Biochemist: The target is putative 2'-deoxynucleoside 5'-phosphate N-hydrolase 1 from Chromadorea: VFILLLGMRIYFCGSIRAGRSDANLYKEIIAKLSGYGEVLTEHIGLDEPWNAPHLCAFASGQGSIDKDKCIFETDMNWLHSSNVVVAECTVPSLGVGFELGVAWKLDLPTLVLYRPADAHVSGLSALIRGAPSKKWHIVDYKGINDLDEYFTSFFTQYAPKK

The starting minibinder is: SEELEELRQELKEEVAIAKKKAKSKKELEKLRLAARNFVKMFFKEKKMSKKQEKDFDVDEFFN

Here is the predicted structure of the unmutated complex.
């Protein structure tokens, strides 16, 4: 049972355009998530996520490799292989929205984290907040210390199937 | 209680196995975090008190 938690695959989504303070928040979220399994997308917490090691192969002259195509294929493969999705949606991101659309279609357990006090006036998209599914969980929170109870509840509900 | 004894036995066995496989301080830190999370999830699922959870010493199994 304990070892099964270490086998869970977690897809974390966050804006790569996040400011320095949001990048640190993403690091903290990823650190907490790493205690429930493997975070496939841990590069989102790096200072320069676009330079993540799995992306650097394209600078090696690998023929006509399109960096964007490789990013898309890598992320979709990770998403298809994940057990759950966790997304921080306070900073708007078309990429995160796309990933959440795929997660919903795949019927993946999904935890959406949103900070209303820090958000832009547009709010969280109704297509994210209003998605119909028992596996789709929206959490409005204030800061990193609020997340422990939400993570405990979410991961208790969706423990690995082994 | 019976639930606490079950938890202690499972942690003792699984942490011992995982500790032998850990090859770095970073891996040991992740294991400790996972154990703390597992205990929180166990207490939540079994509806045990927050005081029992706070008094439960996960670090004992890593010494």
């Amino acid at each position: 049972v304990f070892i099964l938690l270490l086998g869970m695959r977690i897809y974390f989504c966050g804006s790569i355009r996040a400011g320095r303070s949001d990048a640190n928040l993403y690091k903290e979220i990823i650190a907490k998530l790493s205690g429930y399994g493997e975070v496939l997308t841990e590069h989102i917490g790096l200072d320069e996520p676009w330079n993540a090691p799995h992306l650097c192969a394209f600078a090696s002259g690998q023929g006509s490799i399109d960096k964007d195509k490789c990013i898309f294929e890598t992320d979709m493969n990770w998403l298809h292989s994940s057990n759950v999705v966790v997304a921080e949606c306070t900073v708007p991101s078309l990429g995160v929205g796309f990933e959440l659309g795929v997660a919903w279609k795949l019927d993946l357990p999904t935890l959406v984290l949103y900070r209303p006090a820090d958000a832009h006036v547009s709010g969280l998209s109704a297509l994210i907040r209003g998605a119909p599914s028992k596996k789709w969980h929206i959490v409005d929170y204030k800061g990193i210390n609020d997340l422990d109870e939400y993570f405990t509840s979410f991961f208790t509900q969706y423990a690995p199937k082994k | 209680s019976e639930e606490l004894e079950e938890l202690r036995q499972e942690l003792k066995e699984e942490v011992a196995i995982a500790k032998k496989k850990a090859k770095s301080k970073k891996e040991l830190e992740k294991l400790r975090l996972a154990a703390r999370n597992f205990v929180k999830m166990f207490f939540k699922e079994k509806k045990m008190s927050k005081k029992q959870e706070k008094d439960f010493d996960v670090d004992e199994f890593f010494n």

Structural biologist: Every effect described comes from assessing a predicted complex, so structures and outcomes alike are computed, not measured.

Biochemist: What happens with E to M at binder position 14 and F to L at 38?

Structural biologist: The pair is predicted to be strongly deleterious. E14, on helix 1, hydrogen-bonds to the backbone of target F2 and I3, while F38, on helix 2, rests against target V1, F2 and L5. Methionine cannot replace those bonds and leucine offers less surface, which may explain why no reliable complex emerges.

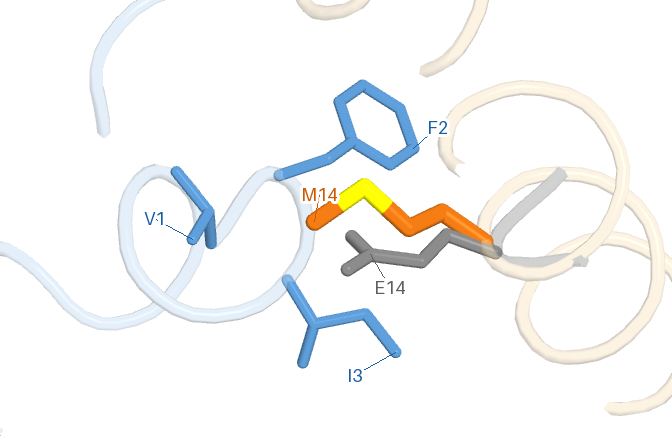
E to M at 14, overlaid on the earlier pose near target V1, F2 and I3, with the old side chain gray, the new orange and the target blue. These views use one predicted model apiece and draw its polar contacts as dashes; the description keeps to bonds found in a majority of the models.

Biochemist: What about S to T at 24 and K to L at 44?

Structural biologist: This is predicted to be beneficial and becomes the working design. Loop position 24 has no lasting target contact either way. On helix 2, L44 gives up lysine's hydrogen bond to target S153 but touches T156 as well as T152 and S153. Binder I17 also reaches target I3. Leucine plausibly suits the threonine methyl groups, though neither mutation is tested alone.

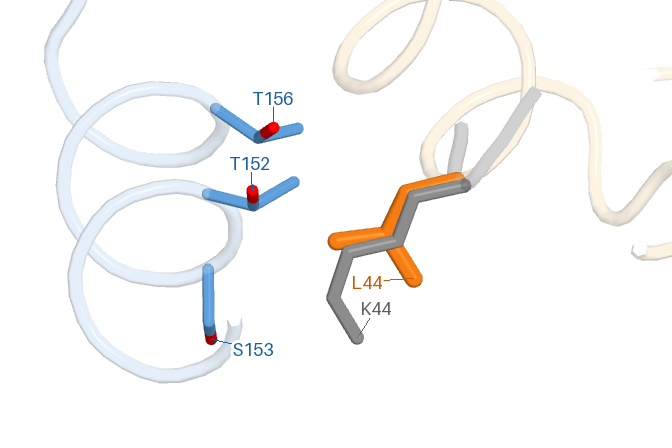
K to L at 44, with target T152, S153 and T156.

Biochemist: And L to V at 31 with L to N at 33?

Structural biologist: The prediction is deleterious. These helix 2 leucines lie against target F2 and G35 respectively, and their replacements only graze them. New hydrogen bonds elsewhere, to the backbone of target V1 and G37, apparently do not repay the lost packing.

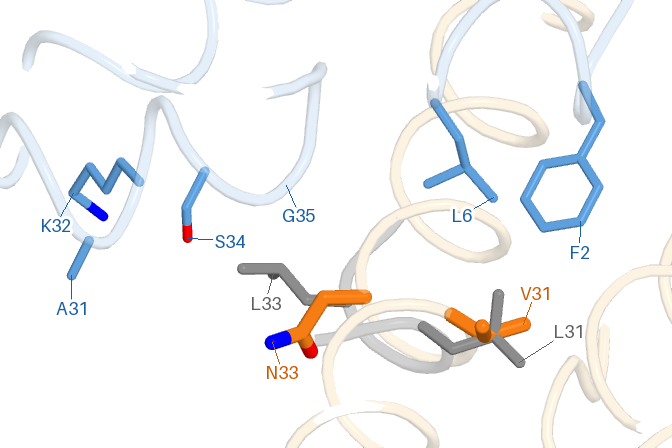
L to V at 31 and L to N at 33, near target F2, L6, S34 and G35.

Biochemist: How about K to F at 30 and N to D at 37?

Structural biologist: They are predicted to be strongly deleterious, leaving the binder's placement uncertain. On helix 2, K30 touches target S34, while N37 meets target Y36 and hydrogen-bonds to the G35 backbone. Aspartate cannot donate such a bond, which may contribute.

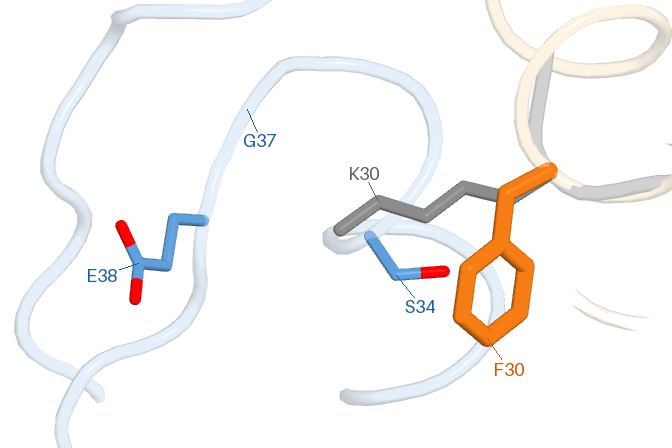
K to F at 30, overlaid on the earlier pose near target S34, G37 and E38.

Biochemist: What of E to K at 10 and M to E at 41?

Structural biologist: A strongly deleterious effect is predicted, with no dependable docking. Binder E10 bonds to the backbone of target F2, and M41 nestles among target L5, Y36, F155 and T156. A charge in that largely hydrophobic patch is probably costly, though reversing the charge at 10 could also matter.

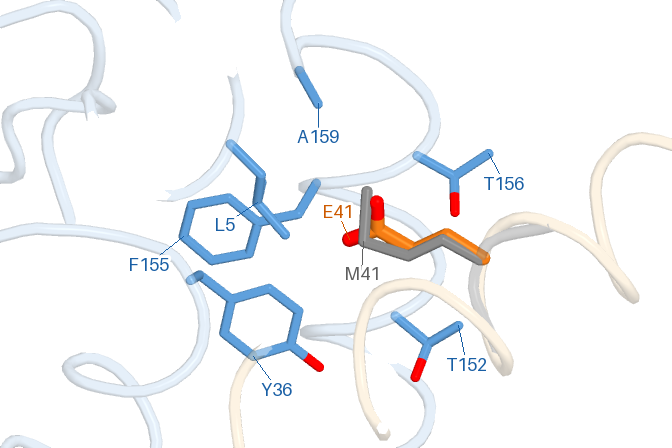
M to E at 41, overlaid on the earlier pose near target L5, Y36, F155 and T156.

Biochemist: Take K to Y at 30 and K to E at 50.

Structural biologist: That variant is predicted to be strongly deleterious. In the working design, K30 lies against target S34, and K50, on helix 3, just brushes target E149. A bulky ring or repulsion between glutamates could be responsible, but there is no trustworthy complex to inspect.

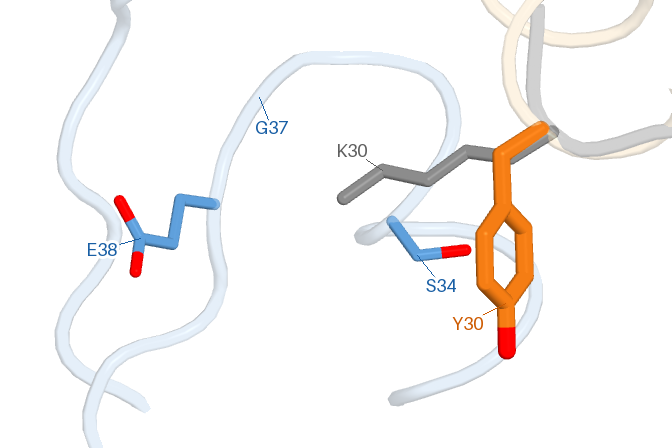
K to Y at 30, overlaid on the earlier pose near target S34, G37 and E38.

Biochemist: And E to W at 14 with N to T at 37?

Structural biologist: Also predicted to be strongly deleterious, without a settled arrangement. Both original side chains hydrogen-bond to target backbone, at F2 and I3 and at G35. Tryptophan lacks the carboxylate, and threonine may be too short.

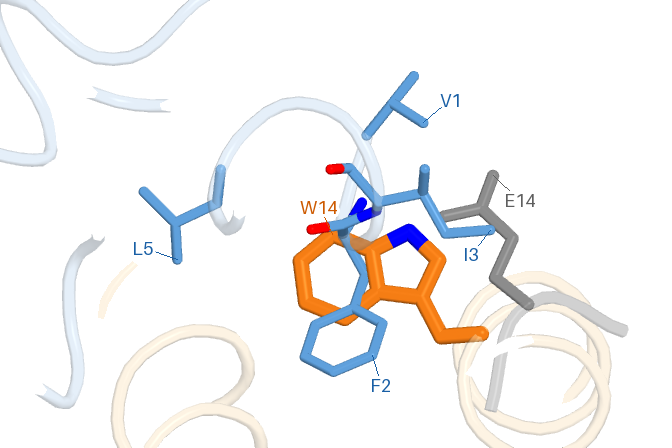
E to W at 14, overlaid on the earlier pose near target V1, F2, I3 and L5.

Biochemist: What do V to M at 15 and L to Y at 44 do?

Structural biologist: They are predicted to be deleterious. M15 still touches target F2, and Y44 keeps leucine's partners while adding a hydrogen bond to target S153. Binder E10 loses its bond to target F2, and K30 gains one to target G37. These contacts don't clearly explain the decline.

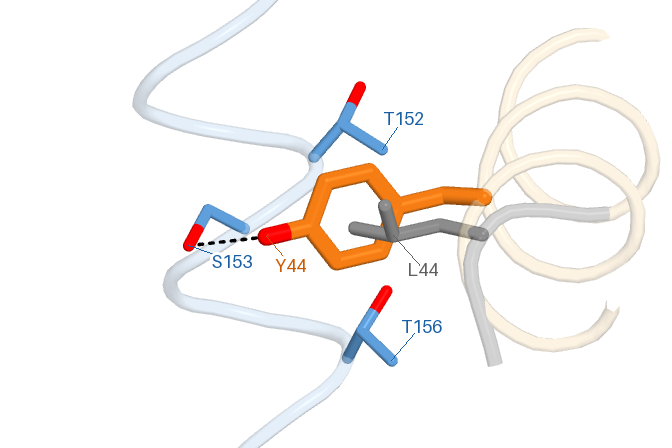
L to Y at 44, with target T152, S153 and T156.

Biochemist: How does E to L at 14 with A to N at 34 fare?

Structural biologist: It is predicted to be strongly deleterious. N34 gains a bond to the backbone of target G35 but loses alanine's contact with F2. L14 merely skims target L6, and binder E10, V15 and I17 lose their contacts too. Helix 1 appears to let go of target F2 and I3.

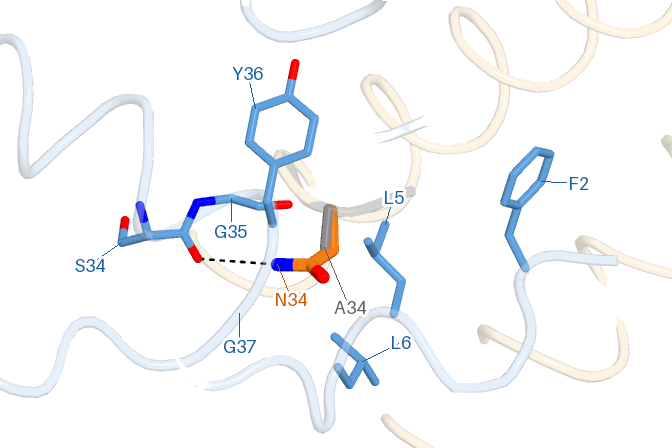
A to N at 34, near target F2, L6, G35 and Y36.

Biochemist: What about A to E at 35 and L to A at 44?

Structural biologist: The prediction is strongly deleterious, with no convincing complex. A35 sits against target F2, where a larger, charged residue probably fits poorly. Alanine at 44 would likely cover less of target T152, S153 and T156.

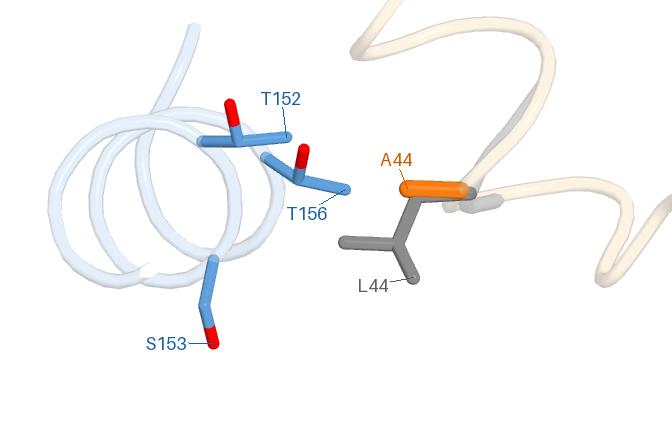
L to A at 44, with target T152, S153 and T156.

Biochemist: And E to L at 14 with L to D at 44?

Structural biologist: Together they are predicted to be strongly deleterious, and the binder cannot be placed reliably. Leucine cannot keep glutamate's bonds to target F2 and I3, while aspartate puts charge where leucine meets the target threonines. Either could hurt.

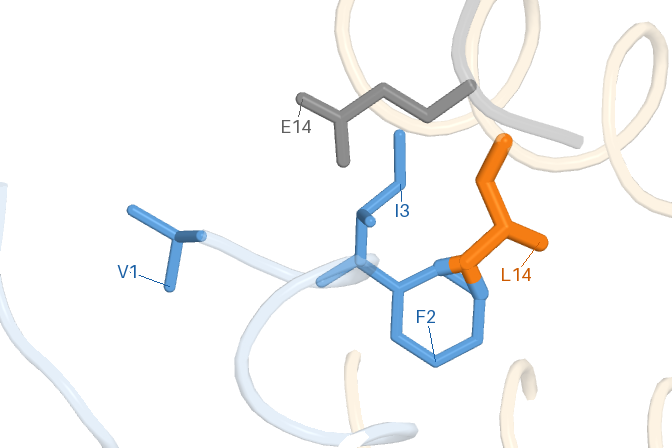
E to L at 14, with target V1, F2 and I3.

Biochemist: Consider E to D at 14 and V to Y at 15.

Structural biologist: That is predicted to be deleterious. D14 still bonds to target backbone, but at V1 and F2 instead of F2 and I3, and Y15 stays against target F2. Despite extra packing elsewhere, binder E10 loses its bond to F2 and A34 leaves target G35. The shorter acid or larger ring may shift the fit.

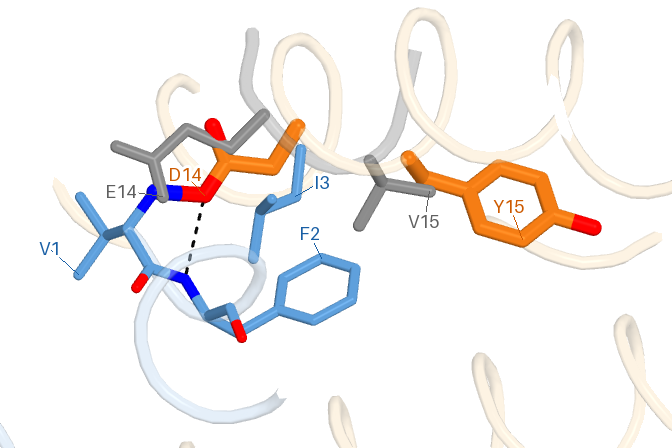
E to D at 14 and V to Y at 15, with target V1, F2 and I3.

Biochemist: What follows from K to D at 30 and N to L at 37?

Structural biologist: A strongly deleterious result is predicted, with no well-defined docking. Leucine cannot reproduce asparagine's bond to target G35. Aspartate may lose lysine's reach to target S34 and be repelled by target E38 nearby.

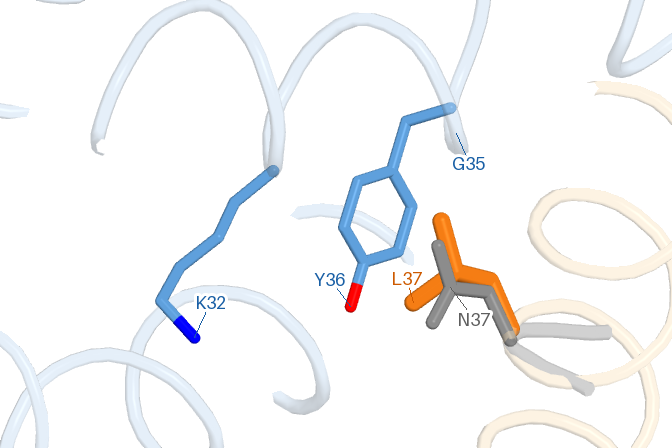
N to L at 37, overlaid on the earlier pose near target K32, G35 and Y36.

Biochemist: And E to M at 14 with K to F at 30?

Structural biologist: This combination is predicted to be strongly deleterious, again leaving the complex uncertain. Losing the carboxylate at target F2 and I3 and putting a ring beside target S34 are both plausible causes. Each mutation appears earlier with the same outcome, but never alone.

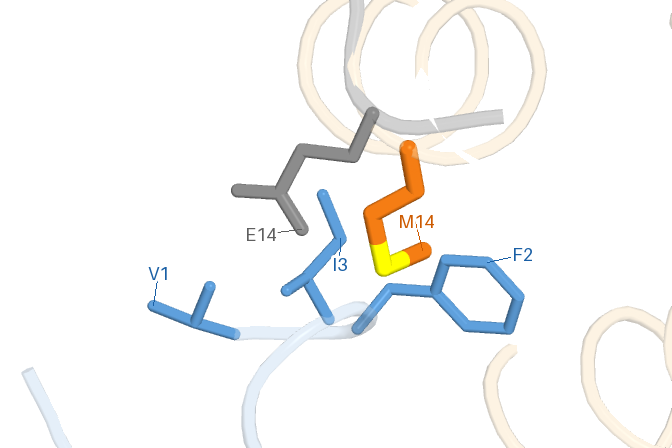
E to M at 14, overlaid on the earlier pose near target V1, F2 and I3.

Biochemist: What about A to S at 34 and F to Y at 38?

Structural biologist: The pair is predicted to be beneficial, and both join the working design. Binder S34 keeps alanine's contacts with target F2 and G35 and bonds to the G35 backbone. Y38 retains the ring's packing and bonds to the backbone of target V1 and F2. Binder L11 also reaches F2. Each hydroxyl seems to add bonding without sacrificing packing, unlike asparagine at 34, though their contributions cannot be separated.

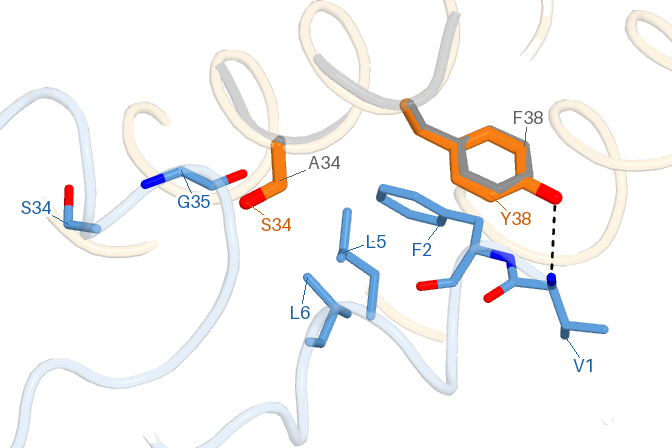
A to S at 34 and F to Y at 38, near target V1, F2, L5 and G35.

Biochemist: And E to I at 14 with L to M at 31?

Structural biologist: These are predicted to be deleterious. I14 touches target F2 but loses the backbone bonds, and M31 only grazes target F2 and L6, where leucine fits closely. Binder E10, L11 and V15 also lose F2, suggesting a looser enclosure around it.

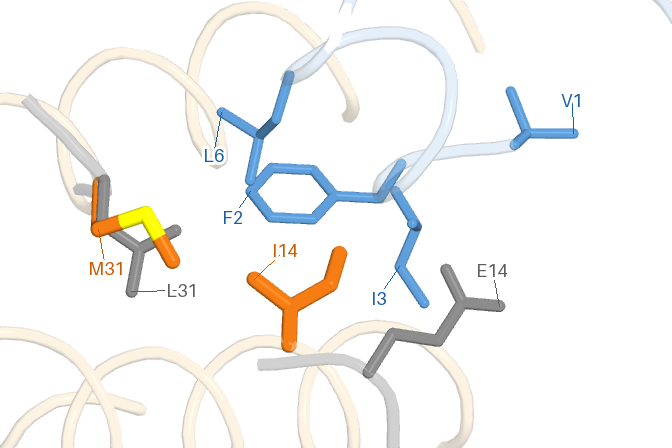
E to I at 14 and L to M at 31, with target V1, F2, I3 and L6.

Biochemist: Which design is best overall?

Structural biologist: The one carrying T24, S34, Y38 and L44, together predicted to be strongly beneficial relative to the start: SEELEELRQELKEEVAIAKKKAKTKKELEKLRLSARNYVKMFFLEKKMSKKQEKDFDVDEFFN

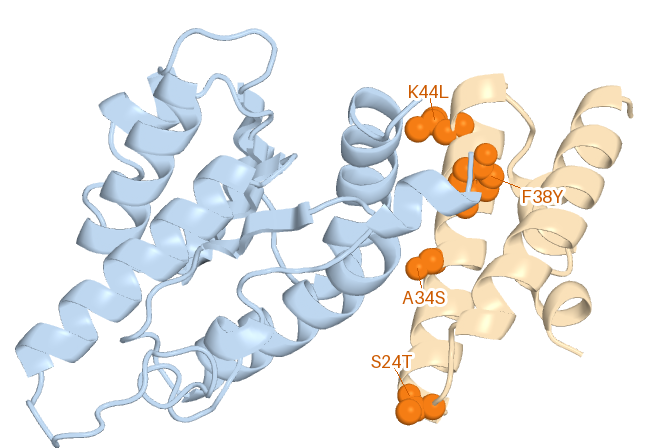
The final complex, with the target pale blue, the binder pale orange and the mutated side chains as orange spheres.

Biochemist: What does this target want from a binder?

Structural biologist: The predictions favor enclosing target F2 with hydrophobic L11, V15 and L31, small residues at 34 and 35, and a ring at 38. They favor hydrogen bonds to target backbone: E10, E14 and Y38 at the target's first three residues, and binder S34 and N37 at G35. Nonpolar M41 covers target L5, Y36 and F155, and L44 covers T152 and T156. In the final model, binder K30 and E45 form salt bridges with target E38 and K161.

The predictions disfavor variants that replace E14, K30 or N37, put acids at 35, 41 or 44, or reduce packing at 31 and 33. Because the mutations come in pairs, each single-position preference remains an inference.